# Residue replacements in a nanobody designed against a bacterial phasin domain-containing protein

Target, a bacterial phasin domain-containing protein: MSGIDIDAIAGAMLAASKASLQQSWPKVKEYMSAEARKIALTFAQIETLKQQNKISETEAHVLFEMQKNASRAVLLAVKGMGMIAVEQAINAALGAVSEIVNGALGFALI

Starting nanobody (both chains numbered sequentially): QVQLVETGGGLVQPGGSLRLSCTASGFTFGFWIMTWYRQAPGKQRELVAVIRGSGGRTNYTDSVRGRFTISRDNTKNMVYLQMNSLKPEDTAVYYCNVRGSNSWGQGTQVTVSS

This is the structural model for those sequences.
Amino acid sequence: MSGIDIDAIAGAMLAASKASLQQSWPKVKEYMSAEARKIALTFAQIETLKQQNKISETEAHVLFEMQKNASRAVLLAVKGMGMIAVEQAINAALGAVSEIVNGALGFALI
Amino acid sequence: QVQLVETGGGLVQPGGSLRLSCTASGFTFGFWIMTWYRQAPGKQRELVAVIRGSGGRTNYTDSVRGRFTISRDNTKNMVYLQMNSLKPEDTAVYYCNVRGSNSWGQGTQVTVSS
């Protein structure tokens, strides 16, 4: 069972994304909230599988990239959102939690 | 490296109170679900209380519900266990830990006796 608090991780990602998105935040807020939770859940699933010795570092990267790509697509569908703003928000979110997630896994996922 | 230190144990009479503290180093507390466990002599270690990283949600084993309160201060990397209405069956070594971890500190002894 993962020791990572999914809500705490998602909250940190959401706060960093809000700071990155500034004037765009009101229109993307609910979408970003949902995607942050999906990304945080993916981290918790990867940690659980890693603790069980059921996932390789390469497989973990594949799962993470799949979720990241799915979240990028969702955010790009929001009216008025461009690629640069979406990439910056995702990168800000991931940057806010990279040390915690990488530390929990014992390798650099992010 | 992660280190957890439990303090606050002691000898108390039935009905008394104690407050246990857990200090963590080597990680940022607020992203982790923290737990208190206890182990009486000759028995398996058992879960006592759980607190989510935000501090908002808690859960307790039935034998302590209503008597024990888990709390945390993420700015100080502290987890606490307030133990009221203590009974002889609460006698044990108490440990804090990250949920799911198999790495344990020395714990703190609580003895409840007349």

All structures and binding effects described here were inferred by computation, not observed in experiments.

Trial 1. The starting nanobody served as the baseline. G53R replaced a CDR2 glycine whose backbone hydrogen-bonded to target D5. The predicted effect on binding was unfavorable. The variant could not be placed reliably on the target; although arginine complements aspartate in charge, this close backbone approach may have left no room for it.

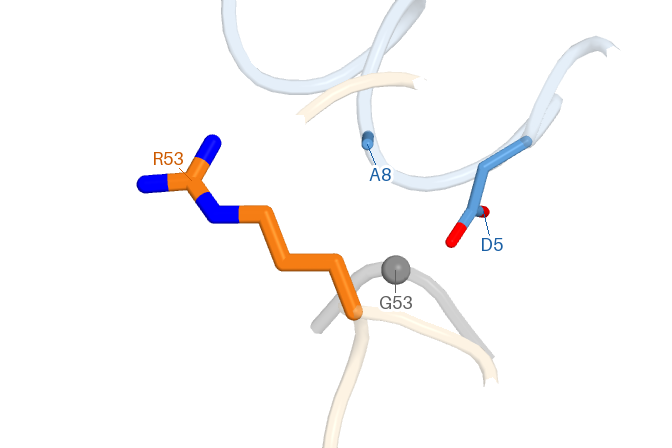
G53R near target D5 and A8, with the old side chain gray, the new one orange and target residues blue. Only one of the repeated predictions is pictured each time, with dashes for its possible hydrogen bonds; the text goes by what most predictions agree on, which may be fewer bonds.

Trial 2. F31Y and I33T were combined in CDR1. F31 had packed against target A8, I9, A12 and I100, and I33 against target D5; their backbones hydrogen-bonded to target D5 and G3, respectively. The predicted advantage lay with the baseline. No dependable binding mode emerged. Both replacements added a hydroxyl to a nonpolar side chain, but this trial could not separate their effects.

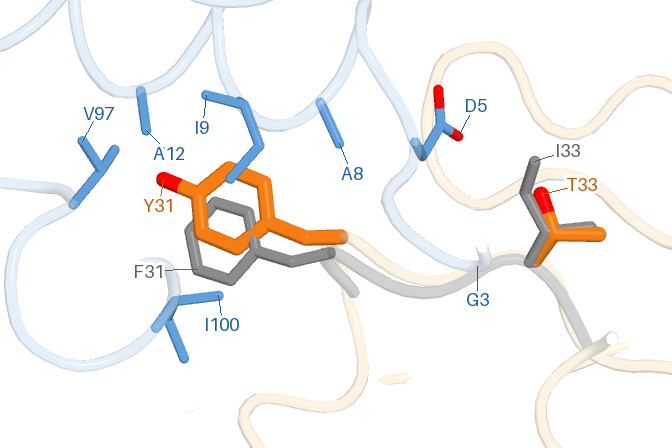
F31Y and I33T, laid onto the earlier design's pose, near target G3, D5, A8, I9, A12 and I100.

Trial 3. I33R replaced the isoleucine lying along target G3 and D5. Predicted binding went down. The variant's position was uncertain, and a long, charged side chain probably substituted poorly for a compact, nonpolar one, despite the nearby aspartate.

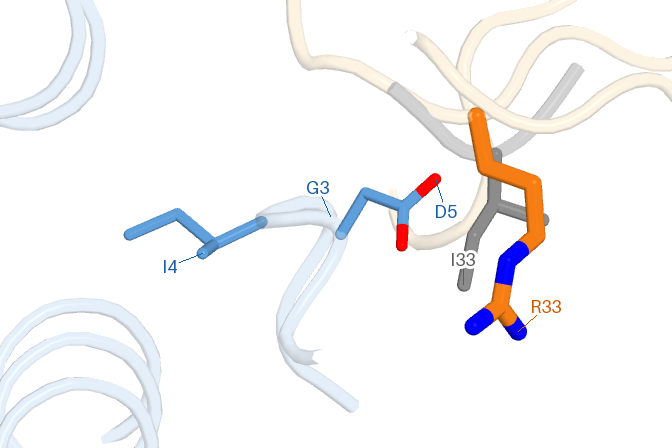
I33R beside target G3, I4 and D5.

Trial 4. R52L in CDR2 was paired with G100F in CDR3. R52 had packed against target D5 and formed a salt bridge with it, while G100 only grazed target M1. Predicted affinity stood below that of the baseline. With no reliable model of the complex, the loss could not be assigned to either the removed charge or the added ring.

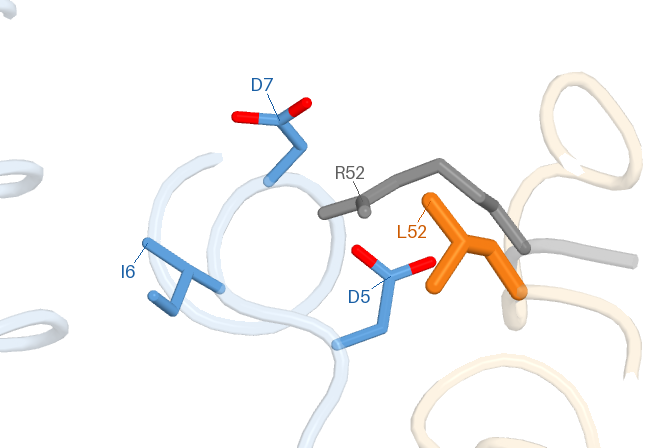
R52L beside target D5, I6 and D7.

Trial 5. R99E reversed the charge of a CDR3 residue that lay against target M1 and hydrogen-bonded to the backbone of target S2. With this replacement, the binder was predicted to grip the target less well. Its placement was unresolved. Glutamate is shorter than arginine and cannot donate a side-chain hydrogen bond to a backbone carbonyl, which may explain the loss.

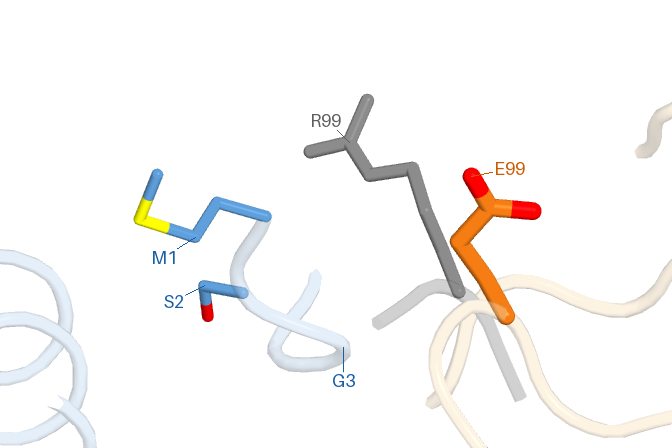
R99E beside target M1, S2 and G3.

Trial 6. W32H changed the CDR1 tryptophan that packed against target G3, I4, I100 and A104. The computed effect was unfavorable. No trustworthy arrangement was obtained, and histidine was probably too polar for this largely hydrophobic patch.

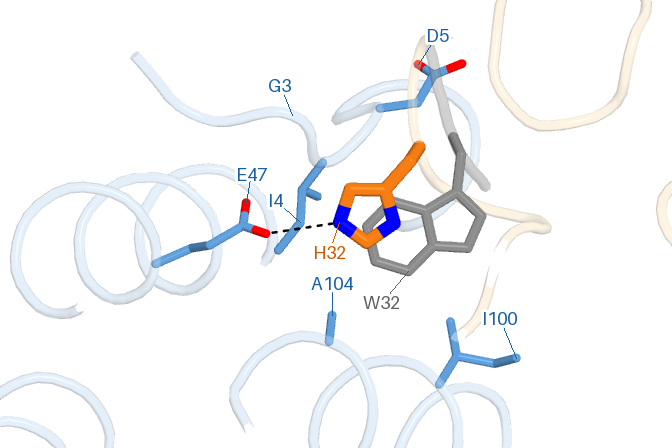
W32H among target G3, I4, D5, E47, I100 and A104.

Trial 7. W32F placed a different ring at the same patch. The predicted advantage went to the variant, which became the baseline. F32 retained all the packing partners of tryptophan, and binder R99 gained a backbone-to-backbone hydrogen bond with target G3. A smaller but fully nonpolar ring may have let the target's N-terminal segment settle more snugly against the nanobody.

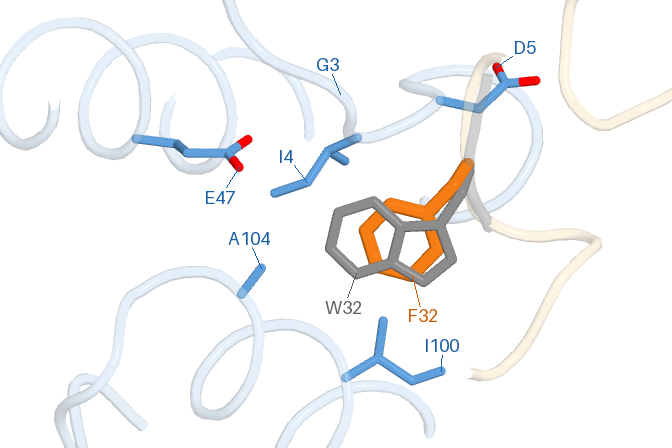
W32F among target G3, I4, D5, E47, I100 and A104.

Trial 8. F31N replaced the ring resting on target A8, I9, A12 and I100. Predicted binding fell sharply. The variant had no well-defined position on the target, probably because a small, polar amide could not cover these aliphatic helix residues as an aromatic ring did.

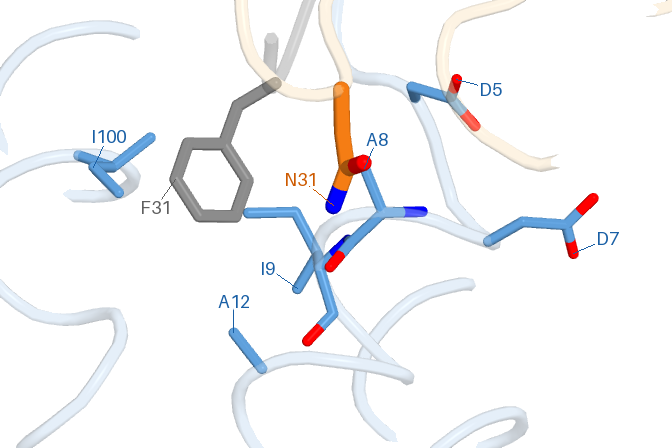
F31N, laid onto the earlier design's pose, near target D5, D7, A8, I9, A12 and I100.

Trial 9. T28Y enlarged a CDR1 residue that touched target I100. Predicted affinity rose above that of the baseline, and the replacement was carried forward. Y28 still packed against target I100 and also reached target E99, packing against it and forming a hydrogen bond. Tyrosine plausibly suited this helix surface by offering a ring to the isoleucine and a hydroxyl to the glutamate.

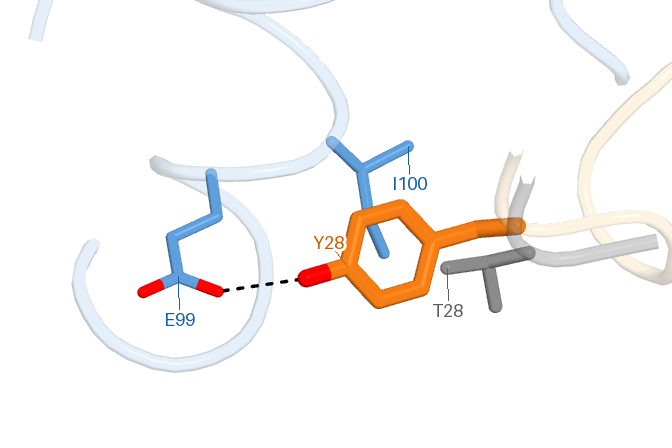
T28Y beside target E99 and I100.

Trial 10. G30Y and F31Y were introduced together in CDR1. G30 had made only marginal contact with target A8, whereas F31 covered target A8, I9, A12 and I100. The binder was predicted to hold the target better, and both replacements entered the baseline. Y30 packed against target A8, and Y31 kept the phenylalanine's contacts, including the backbone hydrogen bond to target D5. The added packing offered a plausible reason, although this trial isolated neither replacement.

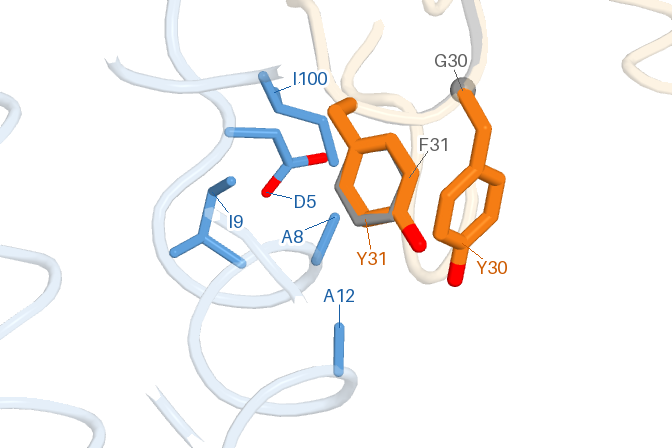
G30Y and F31Y near target D5, A8, I9, A12 and I100.

Trial 11. I33T was tested alone, at a residue that now packed against target I4 and D5 and hydrogen-bonded to target G3. The predicted effect was strongly unfavorable. T33 kept the backbone bond but lost both packing contacts. Elsewhere, the salt bridge between binder R57 and target D7 disappeared, and binder G100 gained a backbone hydrogen bond to target Q51. Threonine probably supplied too little nonpolar surface, which may also have accounted for the result of trial 2.

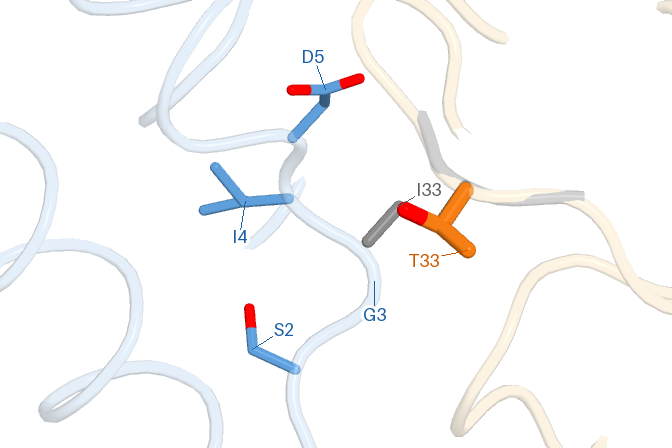
I33T beside target S2, G3, I4 and D5.

Trial 12. I33W put a large ring in place of the isoleucine against target I4 and D5. The baseline held a large predicted advantage. W33 retained the contacts with target G3 and D5 but lost I4. CDR2 contacts also shifted: R52 replaced R57 as the salt-bridge partner of target D7, and S54 lost its packing on D7 while gaining a hydrogen bond to D5. Together with the arginine and threonine variants, this suggested that position 33 needed isoleucine's size and shape as well as its hydrophobicity.

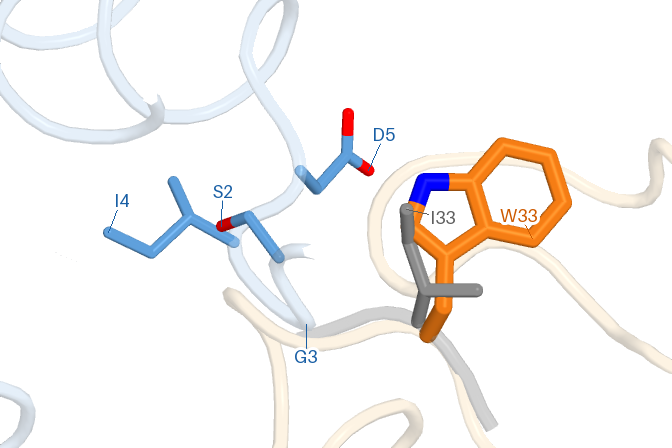
I33W beside target S2, G3, I4 and D5.

Trial 13. R99G removed the side chain of the residue that packed against target M1 and hydrogen-bonded to the backbones of target S2 and G3. Computed binding dropped steeply. G99 merely brushed the target, both hydrogen bonds were lost, and binder I33 no longer packed against target I4. Arginine therefore appeared to hold the target's N-terminal segment in place for neighboring binder residues.

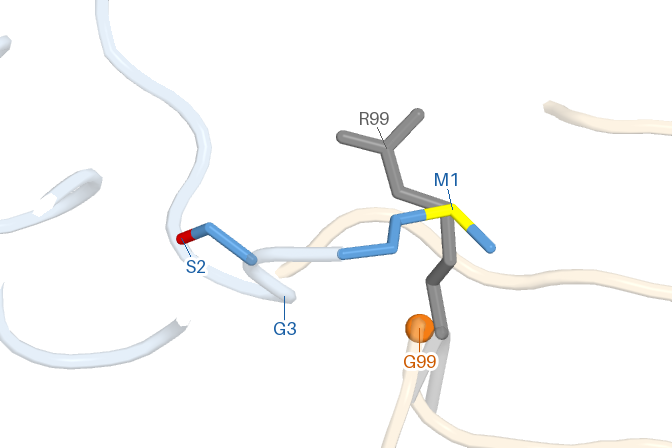
R99G beside target M1, S2 and G3.

Trial 14. Y31F restored the original ring against target A8, I9, A12 and I100 while retaining Y30. Predicted affinity was about level with that of the baseline, so Y31 was kept. F31 made the same contacts, and the salt bridge from binder R57 to target D7 was lost at no evident cost. The hydroxyl thus seemed dispensable, pointing to G30Y as the source of the gain in trial 10.

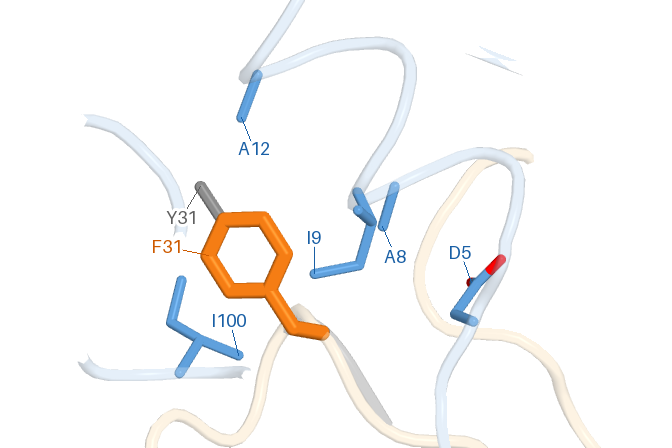
Y31F near target D5, A8, I9, A12 and I100.

Trial 15. R99Y exchanged the arginine along target M1, S2 and G3 for an aromatic residue. The modelled grip on the target was much weaker. Y99 packed against M1 but made neither hydrogen bond, and binder I33 again lost contact with target I4. Bulk alone appeared insufficient: like glutamate and glycine, tyrosine lacked arginine's combination of flexible reach and a charged hydrogen-bond donor.

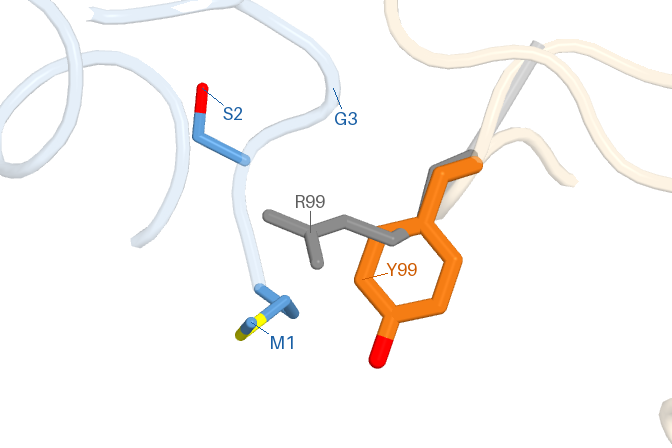
R99Y beside target M1, S2 and G3.

Trial 16. R52S shortened a CDR2 arginine that by this stage had no salt bridge to target D5 and scarcely touched it. The predicted effect was favorable, and the variant became the baseline. S52 was equally peripheral, while binder I33 lost its packing on target I4 and binder S54 lost its contacts with target D5 and D7. The contacts did not explain the gain.

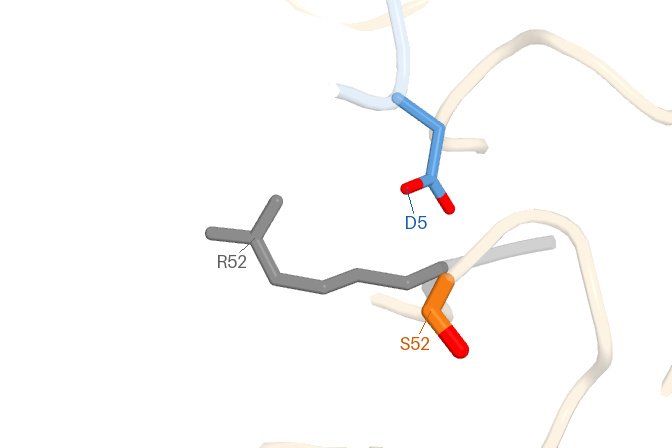
R52S beside target D5.

Trial 17. G100S added a small side chain to the CDR3 glycine that lightly touched target M1 and Q51. The prediction favored the baseline by a wide margin. S100 hydrogen-bonded to target E47 and packed against Q51, but neighboring binder R99 lost its hydrogen bonds to target S2 and G3. Glycine may have permitted a loop shape that positioned R99, a reading also compatible with the G100F-containing variant of trial 4.

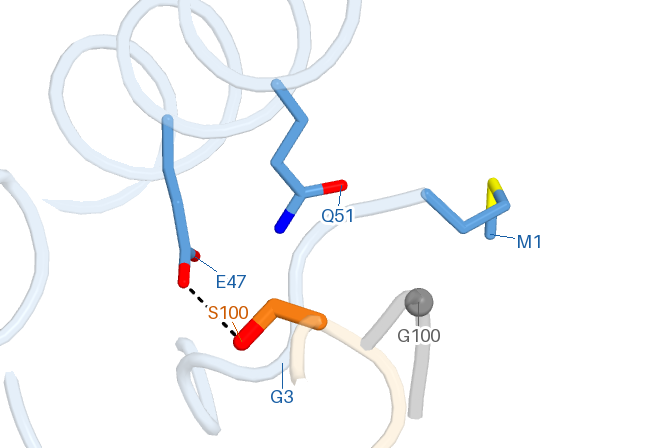
G100S near target M1, G3, E47 and Q51.

The best design came from trial 16 and carried T28Y, G30Y, F31Y, W32F and R52S. Its interface was modelled with confidence, and it was predicted to bind far better than the starting nanobody.

Final nanobody: QVQLVETGGGLVQPGGSLRLSCTASGFYFYYFIMTWYRQAPGKQRELVAVISGSGGRTNYTDSVRGRFTISRDNTKNMVYLQMNSLKPEDTAVYYCNVRGSNSWGQGTQVTVSS

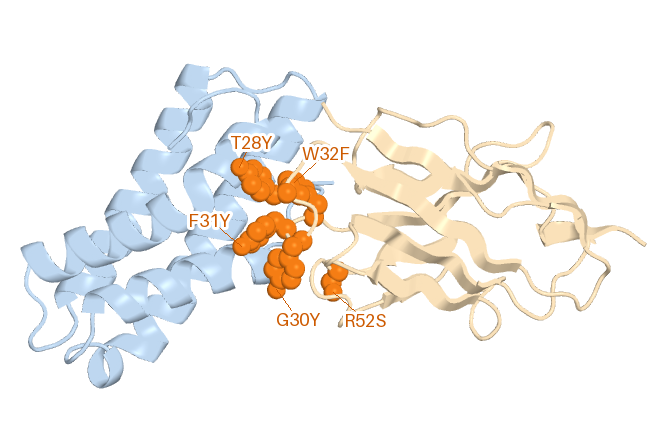
The final complex, with the target pale blue, the binder pale orange and side chains that differ from the start shown as orange spheres.

Overall, the predictions favored a binder that secured the backbone of the target's N-terminal segment and covered the adjacent helices with aromatic rings. In CDR1, this meant tyrosine at 28 against target E99 and I100, tyrosine at 30 against A8, either phenylalanine or tyrosine at 31 over A8, I9, A12 and I100, and phenylalanine at 32 against G3, I4, I100 and A104. Binder I33 and R99, which both hydrogen-bonded to target G3, were preferred to every alternative tried, and glycine was best retained at binder positions 53 and 100. Serine was favored over arginine at 52, for unclear reasons.

The predictions argued against small polar residues at binder positions 31 to 33, bulky or charged ones at 33, and arginine added at 33 or 53 merely to complement target D5. They also disfavored new polar contacts gained at the expense of the hydrogen bonds made by binder R99.